Student: The target is the DNA-binding transcriptional regulator YhcF, a GntR-family protein from Cellulomonas sp. SLBN-39.
Target sequence: MPVYEQIRGQVAGLVQIGVLRGGERLPSVRALASDLGVAVNTVARAYQELQAGGYVVTSRRGGTQVVGSPPTHDLGPVREAAAVLARRARDLGVDADSVHAFVAEAIRLEEAADGS
Starting binder, a nanobody numbered sequentially along its chain: QVQLVESGGGLVQAGGSLRLSCAASGFSIAINLLRWYRQAPGKEREWVAAIIGLTGRTYYADSVKGRFTISRDNAKNTVYLQMNSLKPEDTAVYYCNVSSFASAYYYYDYWGQGTQVTVSA

Predicted structure:
């Protein structure tokens, strides 16, 4: 998974669960790049993707901040499905690394089936 | 390899102070939610405090509000817990934690080894 997508996904997740609230200011691209030890363009790409996803806005004066009413998800159904998966994996003696690989493959197959 | 290493625990009298550190390696605290938990003998592990590495916003359990302060230094990749006005009921092993949220492809839930805090009457 590309580094910019890891940054994008982690920040989007914090917004989706309400930990980062509407109007909350993010650090500058340069400050976050320095903190992460990555190229400025990598963080810039992540912020562009966050804006495209409706999570943040960039203004000329205010930098980048979480939108006032960001997209949120009820993750309950997904968490419930994960609990069922974990129970079945335990019952069948499937280790955690295999479970993670199965989930990653299933997601990849879902993206392919959508065709786009 | 993800590692969290707590330090700064010890023995202190009631009313005293301690500062715990959690040095992180293998990942950046700057895009993670970092938490402190504690576990007293014979009790379940309980949440104490959290900080958003990205913004510095903090959260506290009611039992520690006004006495404990969580902070971070992104440049040192380290989280701190300043514990003031300590009580015997604060005696526990204190753990630092990071876990994934919405990264559908990468689940992780990492814990440090813990640091003992003992508060004598």
């Amino acid at each position: 998974m590309p580094v910019y997508e890891q940054i994008r996904g982690q920040v989007a997740g914090l917004v989706q669960i309400g930990v980062l609230r509407g109007g909350e200011r993010l650090p500058s691209v340069r400050a976050l790049a320095s903190d992460l030890g990555v190229a400025v363009n990598t963080v810039a790409r992540a912020y562009q993707e966050l804006q495209a996803g409706g999570y943040v806005v960039t203004s000329r004066r205010g930098g980048t901040q979480v939108v006032g009413s960001p997209p949120t998800h009820d993750l309950g159904p997904v968490r419930e499905a994960a609990a069922v998966l974990a129970r079945r994996a335990r019952d069948l003696g499937v280790d955690a690394d295999s479970v993670h690989a199965f989930v990653a493959e299933a997601i990849r197959l879902e993206e392919a089936a959508d065709g786009s | 390899q993800v590692q969290l290493v707590e330090s700064g625990g010890g023995l202190v009298q009631a009313g005293g102070s301690l500062r715990l550190s959690c040095a992180a390696s293998g990942f950046s605290i700057a895009i993670n939610l970092l938490r402190w938990y504690r576990q007293a003998p014979g009790k379940e592990r309980e949440w104490v405090a959290a900080i958003i590495g990205l913004t510095g916003r903090t959260y506290y359990a009611d039992s520690v509000k006004g006495r404990f302060t969580i902070s971070r230094d992104n440049a040192k990749n380290t989280v701190y817990l300043q514990m003031n006005s300590l009580k015997p009921e604060d005696t526990a092993v204190y753990y630092c934690n990071v876990s994934s949220f919405a990264s559908a492809y990468y689940y992780y839930d990492y814990w440090g080894q813990g640091t003992q805090v003992t508060v004598s009457a």
Every structure and binding effect discussed here is a computed prediction; nothing has been measured.

Student: Take A102R/Y106D, both in CDR3. Is this variant worth pursuing for binding?

Tutor: Not for binding; it is predicted to be about unchanged, so the start remains the running best. A102 packs on the target's G13 and Y106 on its M1. R102 only grazes M1 and Q6, and D106 has no lasting contact. Meanwhile the binder's S99 gains a backbone hydrogen bond to Q10, and F101 packs there too. Perhaps these gains offset the losses.

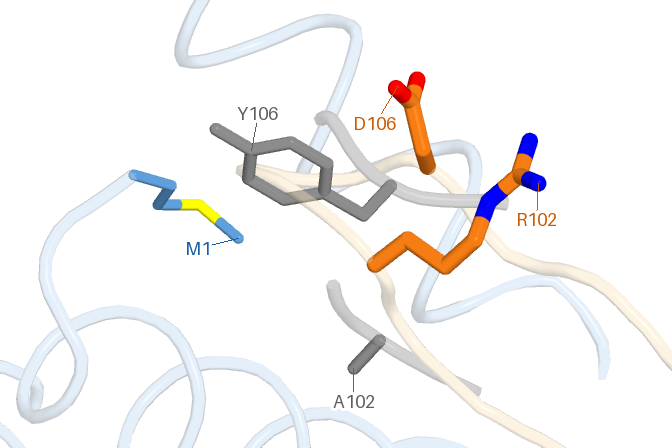
A102R/Y106D near target residue M1, with the old side chains gray, the new ones orange and the target blue. In every panel, a dashed line is a polar contact in that particular model; the text goes by what most predictions agree on, which may be fewer bonds.

Student: Now I31L in CDR1 with T55V in CDR2. What is the binding consequence for the target?

Tutor: Enhanced binding, by prediction, and the double mutant becomes the running best. I31 packs on I7, Q10, L32 and L36, with a backbone hydrogen bond to Q10. L31 keeps I7, Q10 and L36 but loses L32 and that bond. T55 hydrogen-bonds to E24 and packs on it; V55 still packs on E24 and adds L20. Elsewhere, N32 loses its hydrogen bond to Q10, and I52 its packing on L20. A nonpolar valine probably suits L20 better than threonine does, but the pair doesn't show which mutation helps.

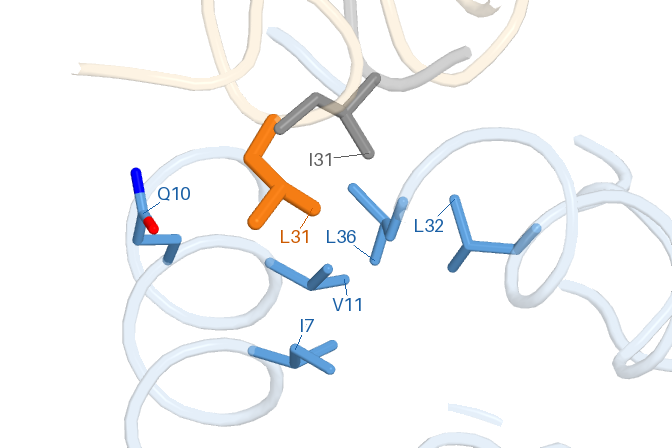
I31L beside target residues I7, Q10, V11, L32 and L36.

Student: What about S28W in CDR1 plus L54W in CDR2? Is the pair tolerated without loss of affinity?

Tutor: No, a large loss of affinity is predicted, and the running best stays. S28 hardly meets the target, while W28 packs on V3, Q6, I7 and L36 and its side chain hydrogen-bonds to the backbone of L36. L54 packs on V11, P27 and L32; W54 keeps P27 and gains L20 and L26, but gives up V11 and L32. The modelled pose shifts. N32 regains a hydrogen bond to Q10, yet V55 loses L20 and E24, and R57 no longer packs on R21. One or both tryptophans may be too bulky here; the pair can't say which.

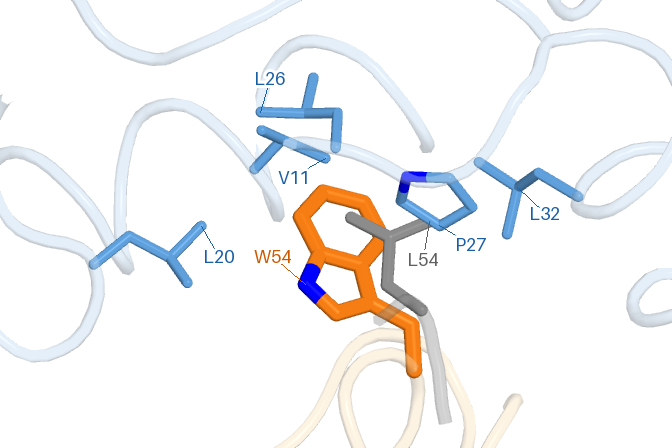
L54W beside target residues V11, L20, L26, P27 and L32.

Student: Y59Q, at the edge of CDR2: would it be a stronger or a weaker candidate?

Tutor: Stronger, the model suggests, so Q59 is carried forward. The contacts don't explain why. In the running best, Y59 makes only marginal contact with V19 and R21, and Q59 makes none that lasts. V55 even loses its packing on E24. All we can say is that the tyrosine isn't needed here.

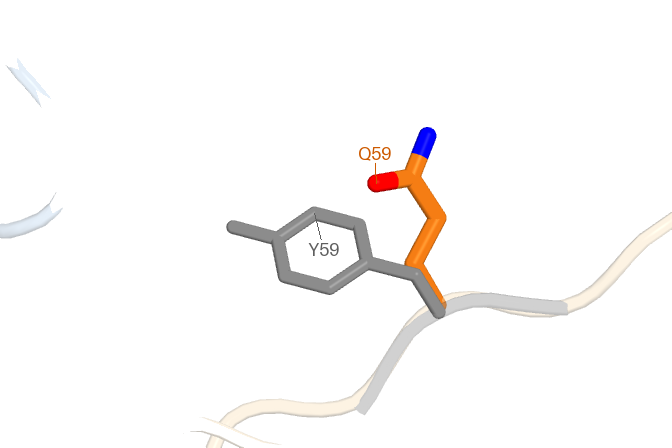
Y59Q, with no target residue close enough to be drawn.

Student: Can I52V, in CDR2, out-bind the running best?

Tutor: No, it roughly ties in the predictions, and I52 stays. Both side chains pack on V19. Around them, L31 loses its packing on I7 and N74 its hydrogen bond to D35, without a clear cost. Valine is slightly smaller than isoleucine but just as nonpolar, which probably explains why it substitutes so easily.

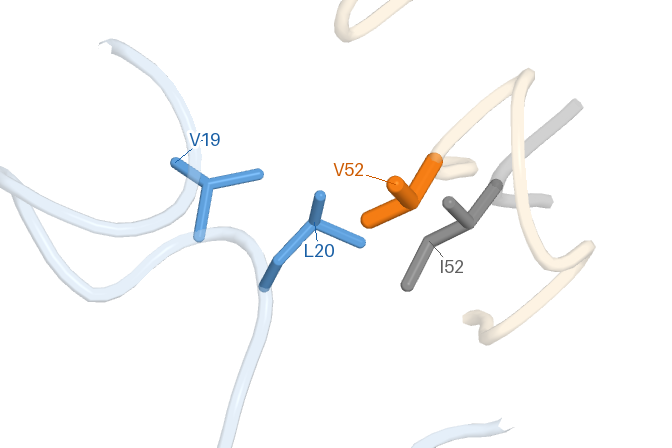
I52V beside target residues V19 and L20.

Student: Y105F in CDR3 only removes a hydroxyl. Is it worth pursuing for binding?

Tutor: Not on these predictions; binding is about unchanged, and Y105 stays. Y105 has no lasting contact with the target. F105 packs on E111, and nearby Y107 picks up packing on I107. A nonpolar ring against a charged glutamate is probably a weak partnership, so the added contact may be worth little.

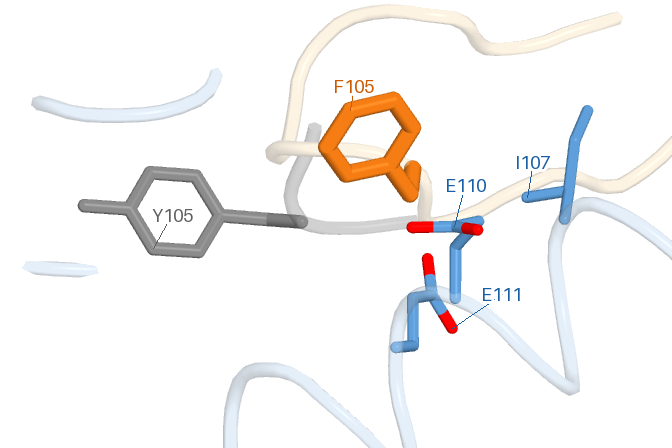
Y105F near target residues I107, E110 and E111.

Student: L31I puts the original isoleucine back in CDR1, with the other accepted mutations kept. What is the binding consequence?

Tutor: Sharply reduced binding, as modelled; L31 stays. The contact list gives no warning: L31 packs on I7, Q10 and L36, while I31 keeps all of those, adds V11 and makes a backbone hydrogen bond to Q10. F101 also gains packing on I17, though the pose shifts. Since the two residues match in size and polarity, side-chain shape may be what matters. This is a single mutation, so the predicted loss belongs to position 31 itself.

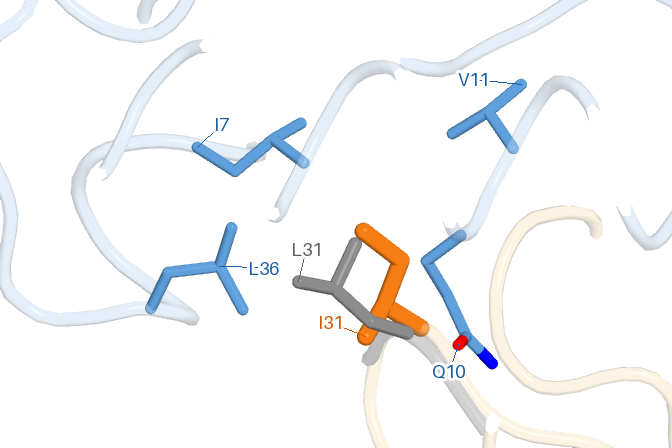
L31I beside target residues I7, Q10, V11 and L36.

Student: Consider L54V/R57D, both in CDR2. Is the pair tolerated without loss of affinity?

Tutor: No, the predicted loss is large, and neither mutation is kept. L54 packs on V11, P27 and L32. R57 forms a salt bridge with E24, and its side chain hydrogen-bonds to the backbone of V19; it also packs on R21 despite their like charges. For the variant, the model can't settle on a reliable placement, so its new contacts can't be read. Aspartate would swap attraction to E24 for repulsion, a likely problem, but the smaller V54 may contribute as well.

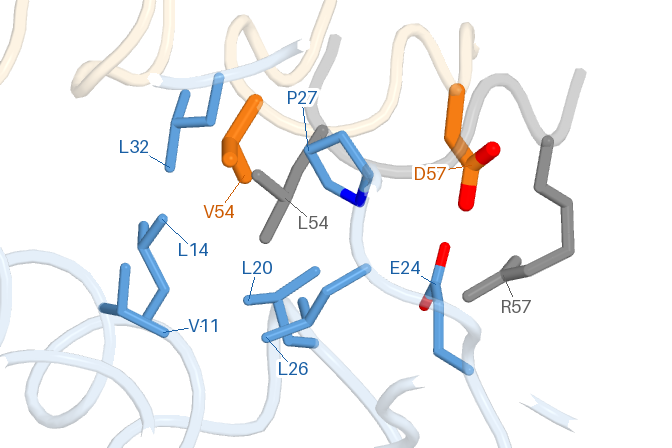
L54V/R57D near target residues V11, L14, L20, E24, L26, P27 and L32.

Student: I52L/L54Q also sits in CDR2. Stronger or weaker candidate?

Tutor: Much weaker, by prediction, so the running best holds. I52 packs on V19, and L54 on V11, P27 and L32. Again the variant's modelled position is too uncertain to interpret. A polar glutamine is probably a poor match for the nonpolar surface under L54. Still, I52L could share the blame, since only valine has been tried alone at 52.

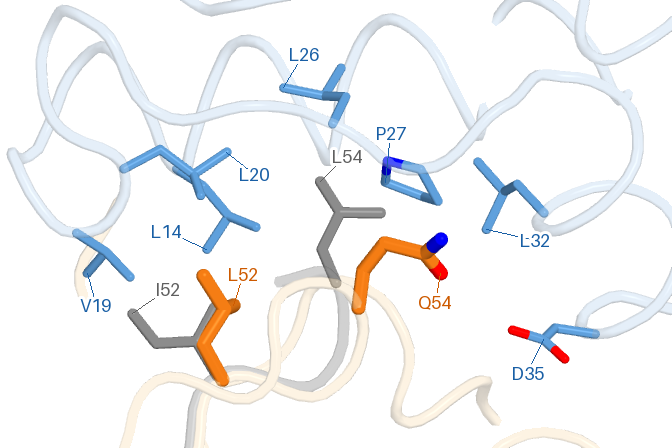
I52L/L54Q near target residues L14, V19, L20, L26, P27, L32 and D35.

Student: I52V returns, this time joined by S28F in CDR1. Can this variant out-bind the running best?

Tutor: Yes, it is predicted to, and both mutations are carried forward. S28 barely reaches L36, whereas F28 packs on it. V52 keeps I52's packing on V19. Elsewhere L33 gains V19, V55 regains E24 and F101 gains I17, while L31 loses L36 and N74 its hydrogen bond to D35. Because I52V alone made no clear difference, the improvement probably depends on F28, whose nonpolar ring suits L36. An effect of the two together remains possible.

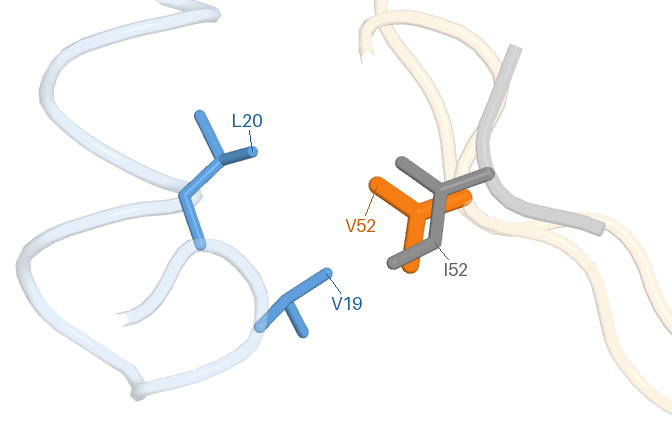
I52V from the S28F/I52V variant, beside target residues V19 and L20.

Student: Now L31N in CDR1 with S103H in CDR3. Is it worth pursuing for binding?

Tutor: No, it is predicted to bind far worse, and the running best stays. L31 packs on I7 and Q10; N31 packs on and hydrogen-bonds to Q10 but loses I7. S103 hydrogen-bonds to Q16, and H103 instead packs on G9. A102 gains G13, while V55 and R57 both lose packing on E24. Polar asparagine is likely a poor partner for nonpolar I7, though S103H may also contribute.

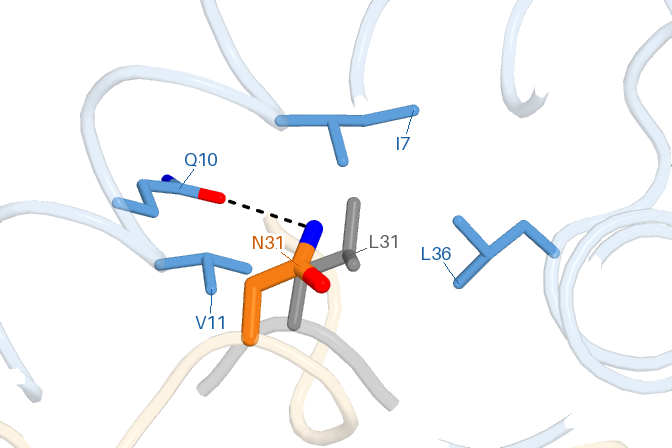
L31N beside target residues I7, Q10, V11 and L36.

Student: S103N/Y107H stays within CDR3. What is the binding consequence?

Tutor: Essentially unaltered binding in the predictions, so nothing is carried forward. S103's hydrogen bond to Q16 disappears, as does Y107's packing on I107, and neither new side chain finds a lasting contact. The likely reading is that those contacts contribute little.

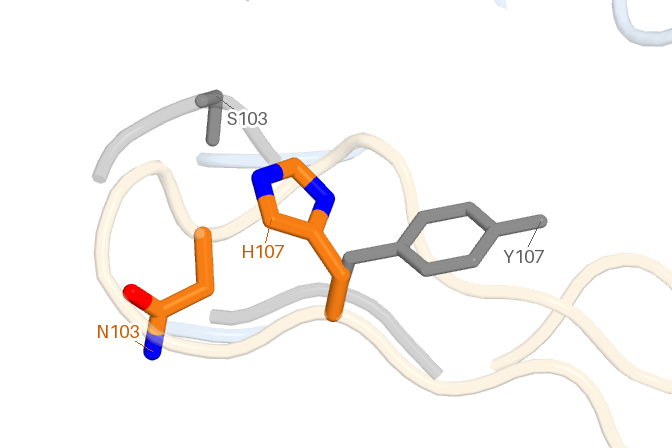
S103N/Y107H, with no target residue close enough to be drawn.

Student: L31M in CDR1 with S103A in CDR3: tolerated without loss of affinity?

Tutor: No, a plain loss is predicted, and the running best is kept. M31 retains L31's packing on I7 and Q10, then adds L36 and a backbone hydrogen bond to Q10. A103 loses the hydrogen bond to Q16, but N32 gains one to Q10. The pose shifts as well. These contacts don't account for the drop, and the pair alone can't assign it.

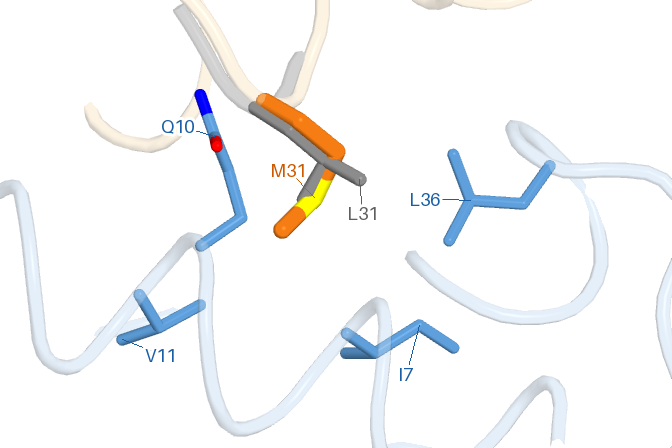
L31M from the L31M/S103A variant, beside target residues I7, Q10, V11 and L36.

Student: With L31R in CDR1 and S103I in CDR3, is the candidate stronger or weaker?

Tutor: Far weaker, according to the model, so L31 and S103 remain. R31 hydrogen-bonds to Q6 and Q10, adds a backbone hydrogen bond to Q10, and packs on Q10 and L36, but loses I7. I103 trades the hydrogen bond to Q16 for packing on I17. L33 also loses V19, and V55 loses E24. A charged side chain probably fits badly beside I7, whatever S103I adds to the loss.

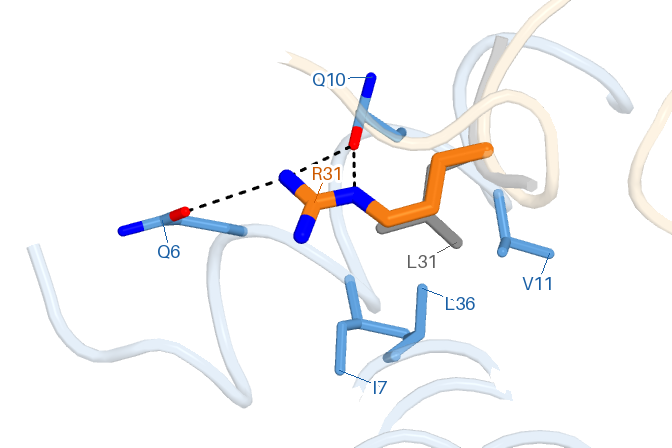
L31R beside target residues Q6, I7, Q10, V11 and L36.

Student: L31F in CDR1 is paired with R57Y in CDR2. Can that out-bind the running best?

Tutor: No, it is predicted to fall far short, and neither mutation is kept. F31 holds I7 and Q10 and adds V11 and L36. Y57 still packs on R21 and E24 and hydrogen-bonds to both, but it loses R57's salt bridge with E24 and hydrogen bond to the backbone of V19. A75 gains packing on D35, while L33 loses V19 and L54 loses L26. Uncharged tyrosine can't replace the salt bridge, which may matter, but the larger F31 could be at fault too.

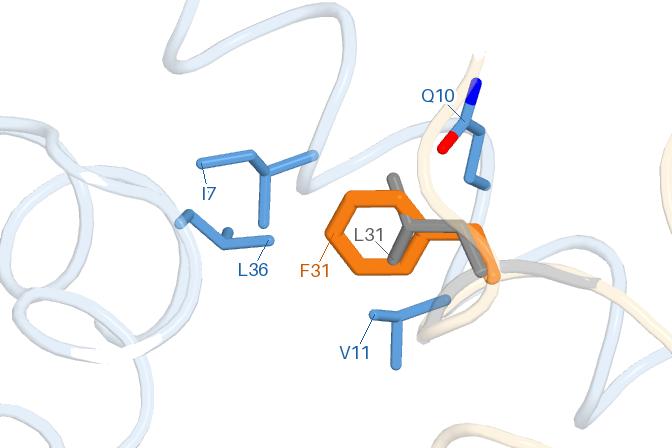
L31F beside target residues I7, Q10, V11 and L36.

Student: And L31M by itself? Is it worth pursuing for binding?

Tutor: No, it is predicted to bind worse, so leucine stays. M31 packs on I7 and Q10 just as L31 does, so the contacts don't explain the result. It does clarify the L31M/S103A pair: methionine alone is enough to lower predicted binding.

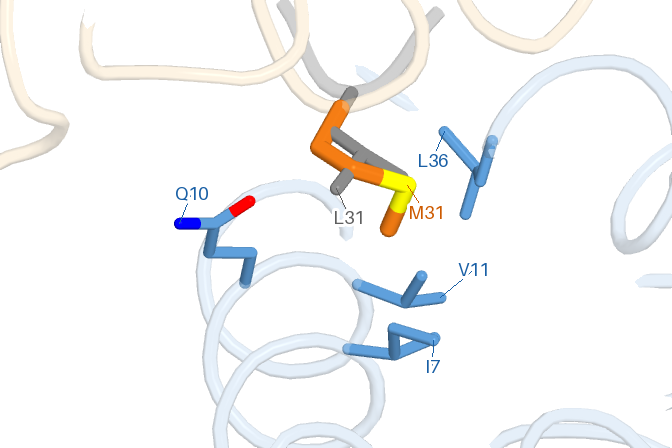
L31M as a single mutation, beside target residues I7, Q10, V11 and L36.

Student: F101L/Y105F, both in CDR3: what is the binding consequence?

Tutor: Roughly unaltered binding is predicted, and the running best stands. F101 packs on I17; L101 keeps that and adds L14. Y105 only brushes D114, and F105 has no lasting contact. The pose shifts, and R57 loses packing on E24. Leucine and phenylalanine are both nonpolar, which probably lets either serve against I17.

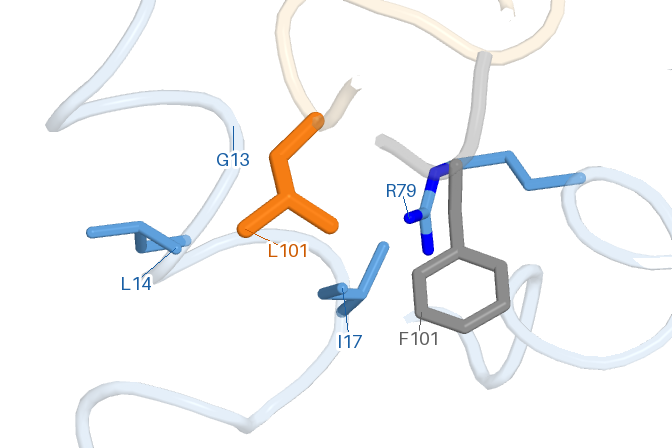
F101L/Y105F near target residues G13, L14, I17 and R79.

Student: Which design is the overall best?

Tutor: The one carrying S28F, I31L, I52V, T55V and Y59Q. It is predicted to bind far better than the start, with a confidently modelled interface.
Final binder sequence: QVQLVESGGGLVQAGGSLRLSCAASGFFIALNLLRWYRQAPGKEREWVAAIVGLVGRTQYADSVKGRFTISRDNAKNTVYLQMNSLKPEDTAVYYCNVSSFASAYYYYDYWGQGTQVTVSA

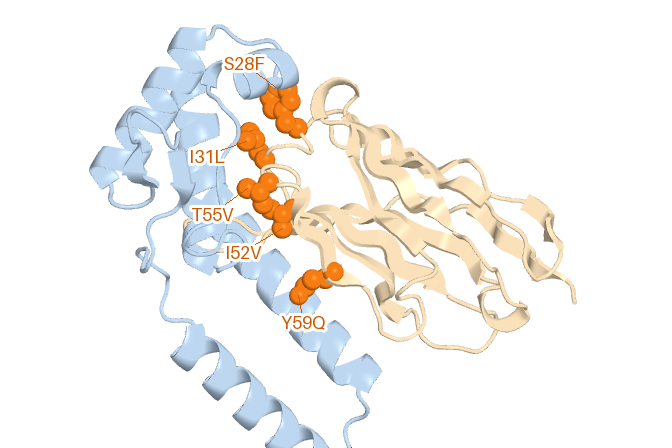
The whole final complex, with the target pale blue, the binder pale orange and the side chains that differ from the start as orange spheres.

Student: So what does this target want from a binder?

Tutor: The predictions favor a nonpolar surface from CDR1 and CDR2, with one well-placed positive charge. Position 31 is the most exacting. Leucine, against I7 and Q10, beats isoleucine and methionine as single mutations, and variants with asparagine, arginine or phenylalanine there also lose, though each had a partner.

Keep leucine at 54, where it meets V11, L20, L26, P27 and L32. Tryptophan, valine and glutamine all appear in losing pairs, so the case is suggestive rather than proven. Keep arginine at 57 for its salt bridge with E24, with the same caution about aspartate and tyrosine.

Position 52 accepts isoleucine or valine against V19. Valine at 55, near L20 and E24, and phenylalanine at 28, against L36, both arrived in winning pairs, so their own shares are uncertain. Position 59 favors glutamine over tyrosine for reasons the contacts don't reveal.

CDR3 looks more forgiving: the changes tried at 101, 102, 105, 106 and 107 made little predicted difference. At 103, asparagine was tolerated, while the other replacements came only alongside harmful changes at 31. Above all, avoid disturbing L31, and be wary of polar or bulky replacements at 54 and of losing the positive charge at 57. A longer contact list is no guarantee of better predicted binding, as L31I shows.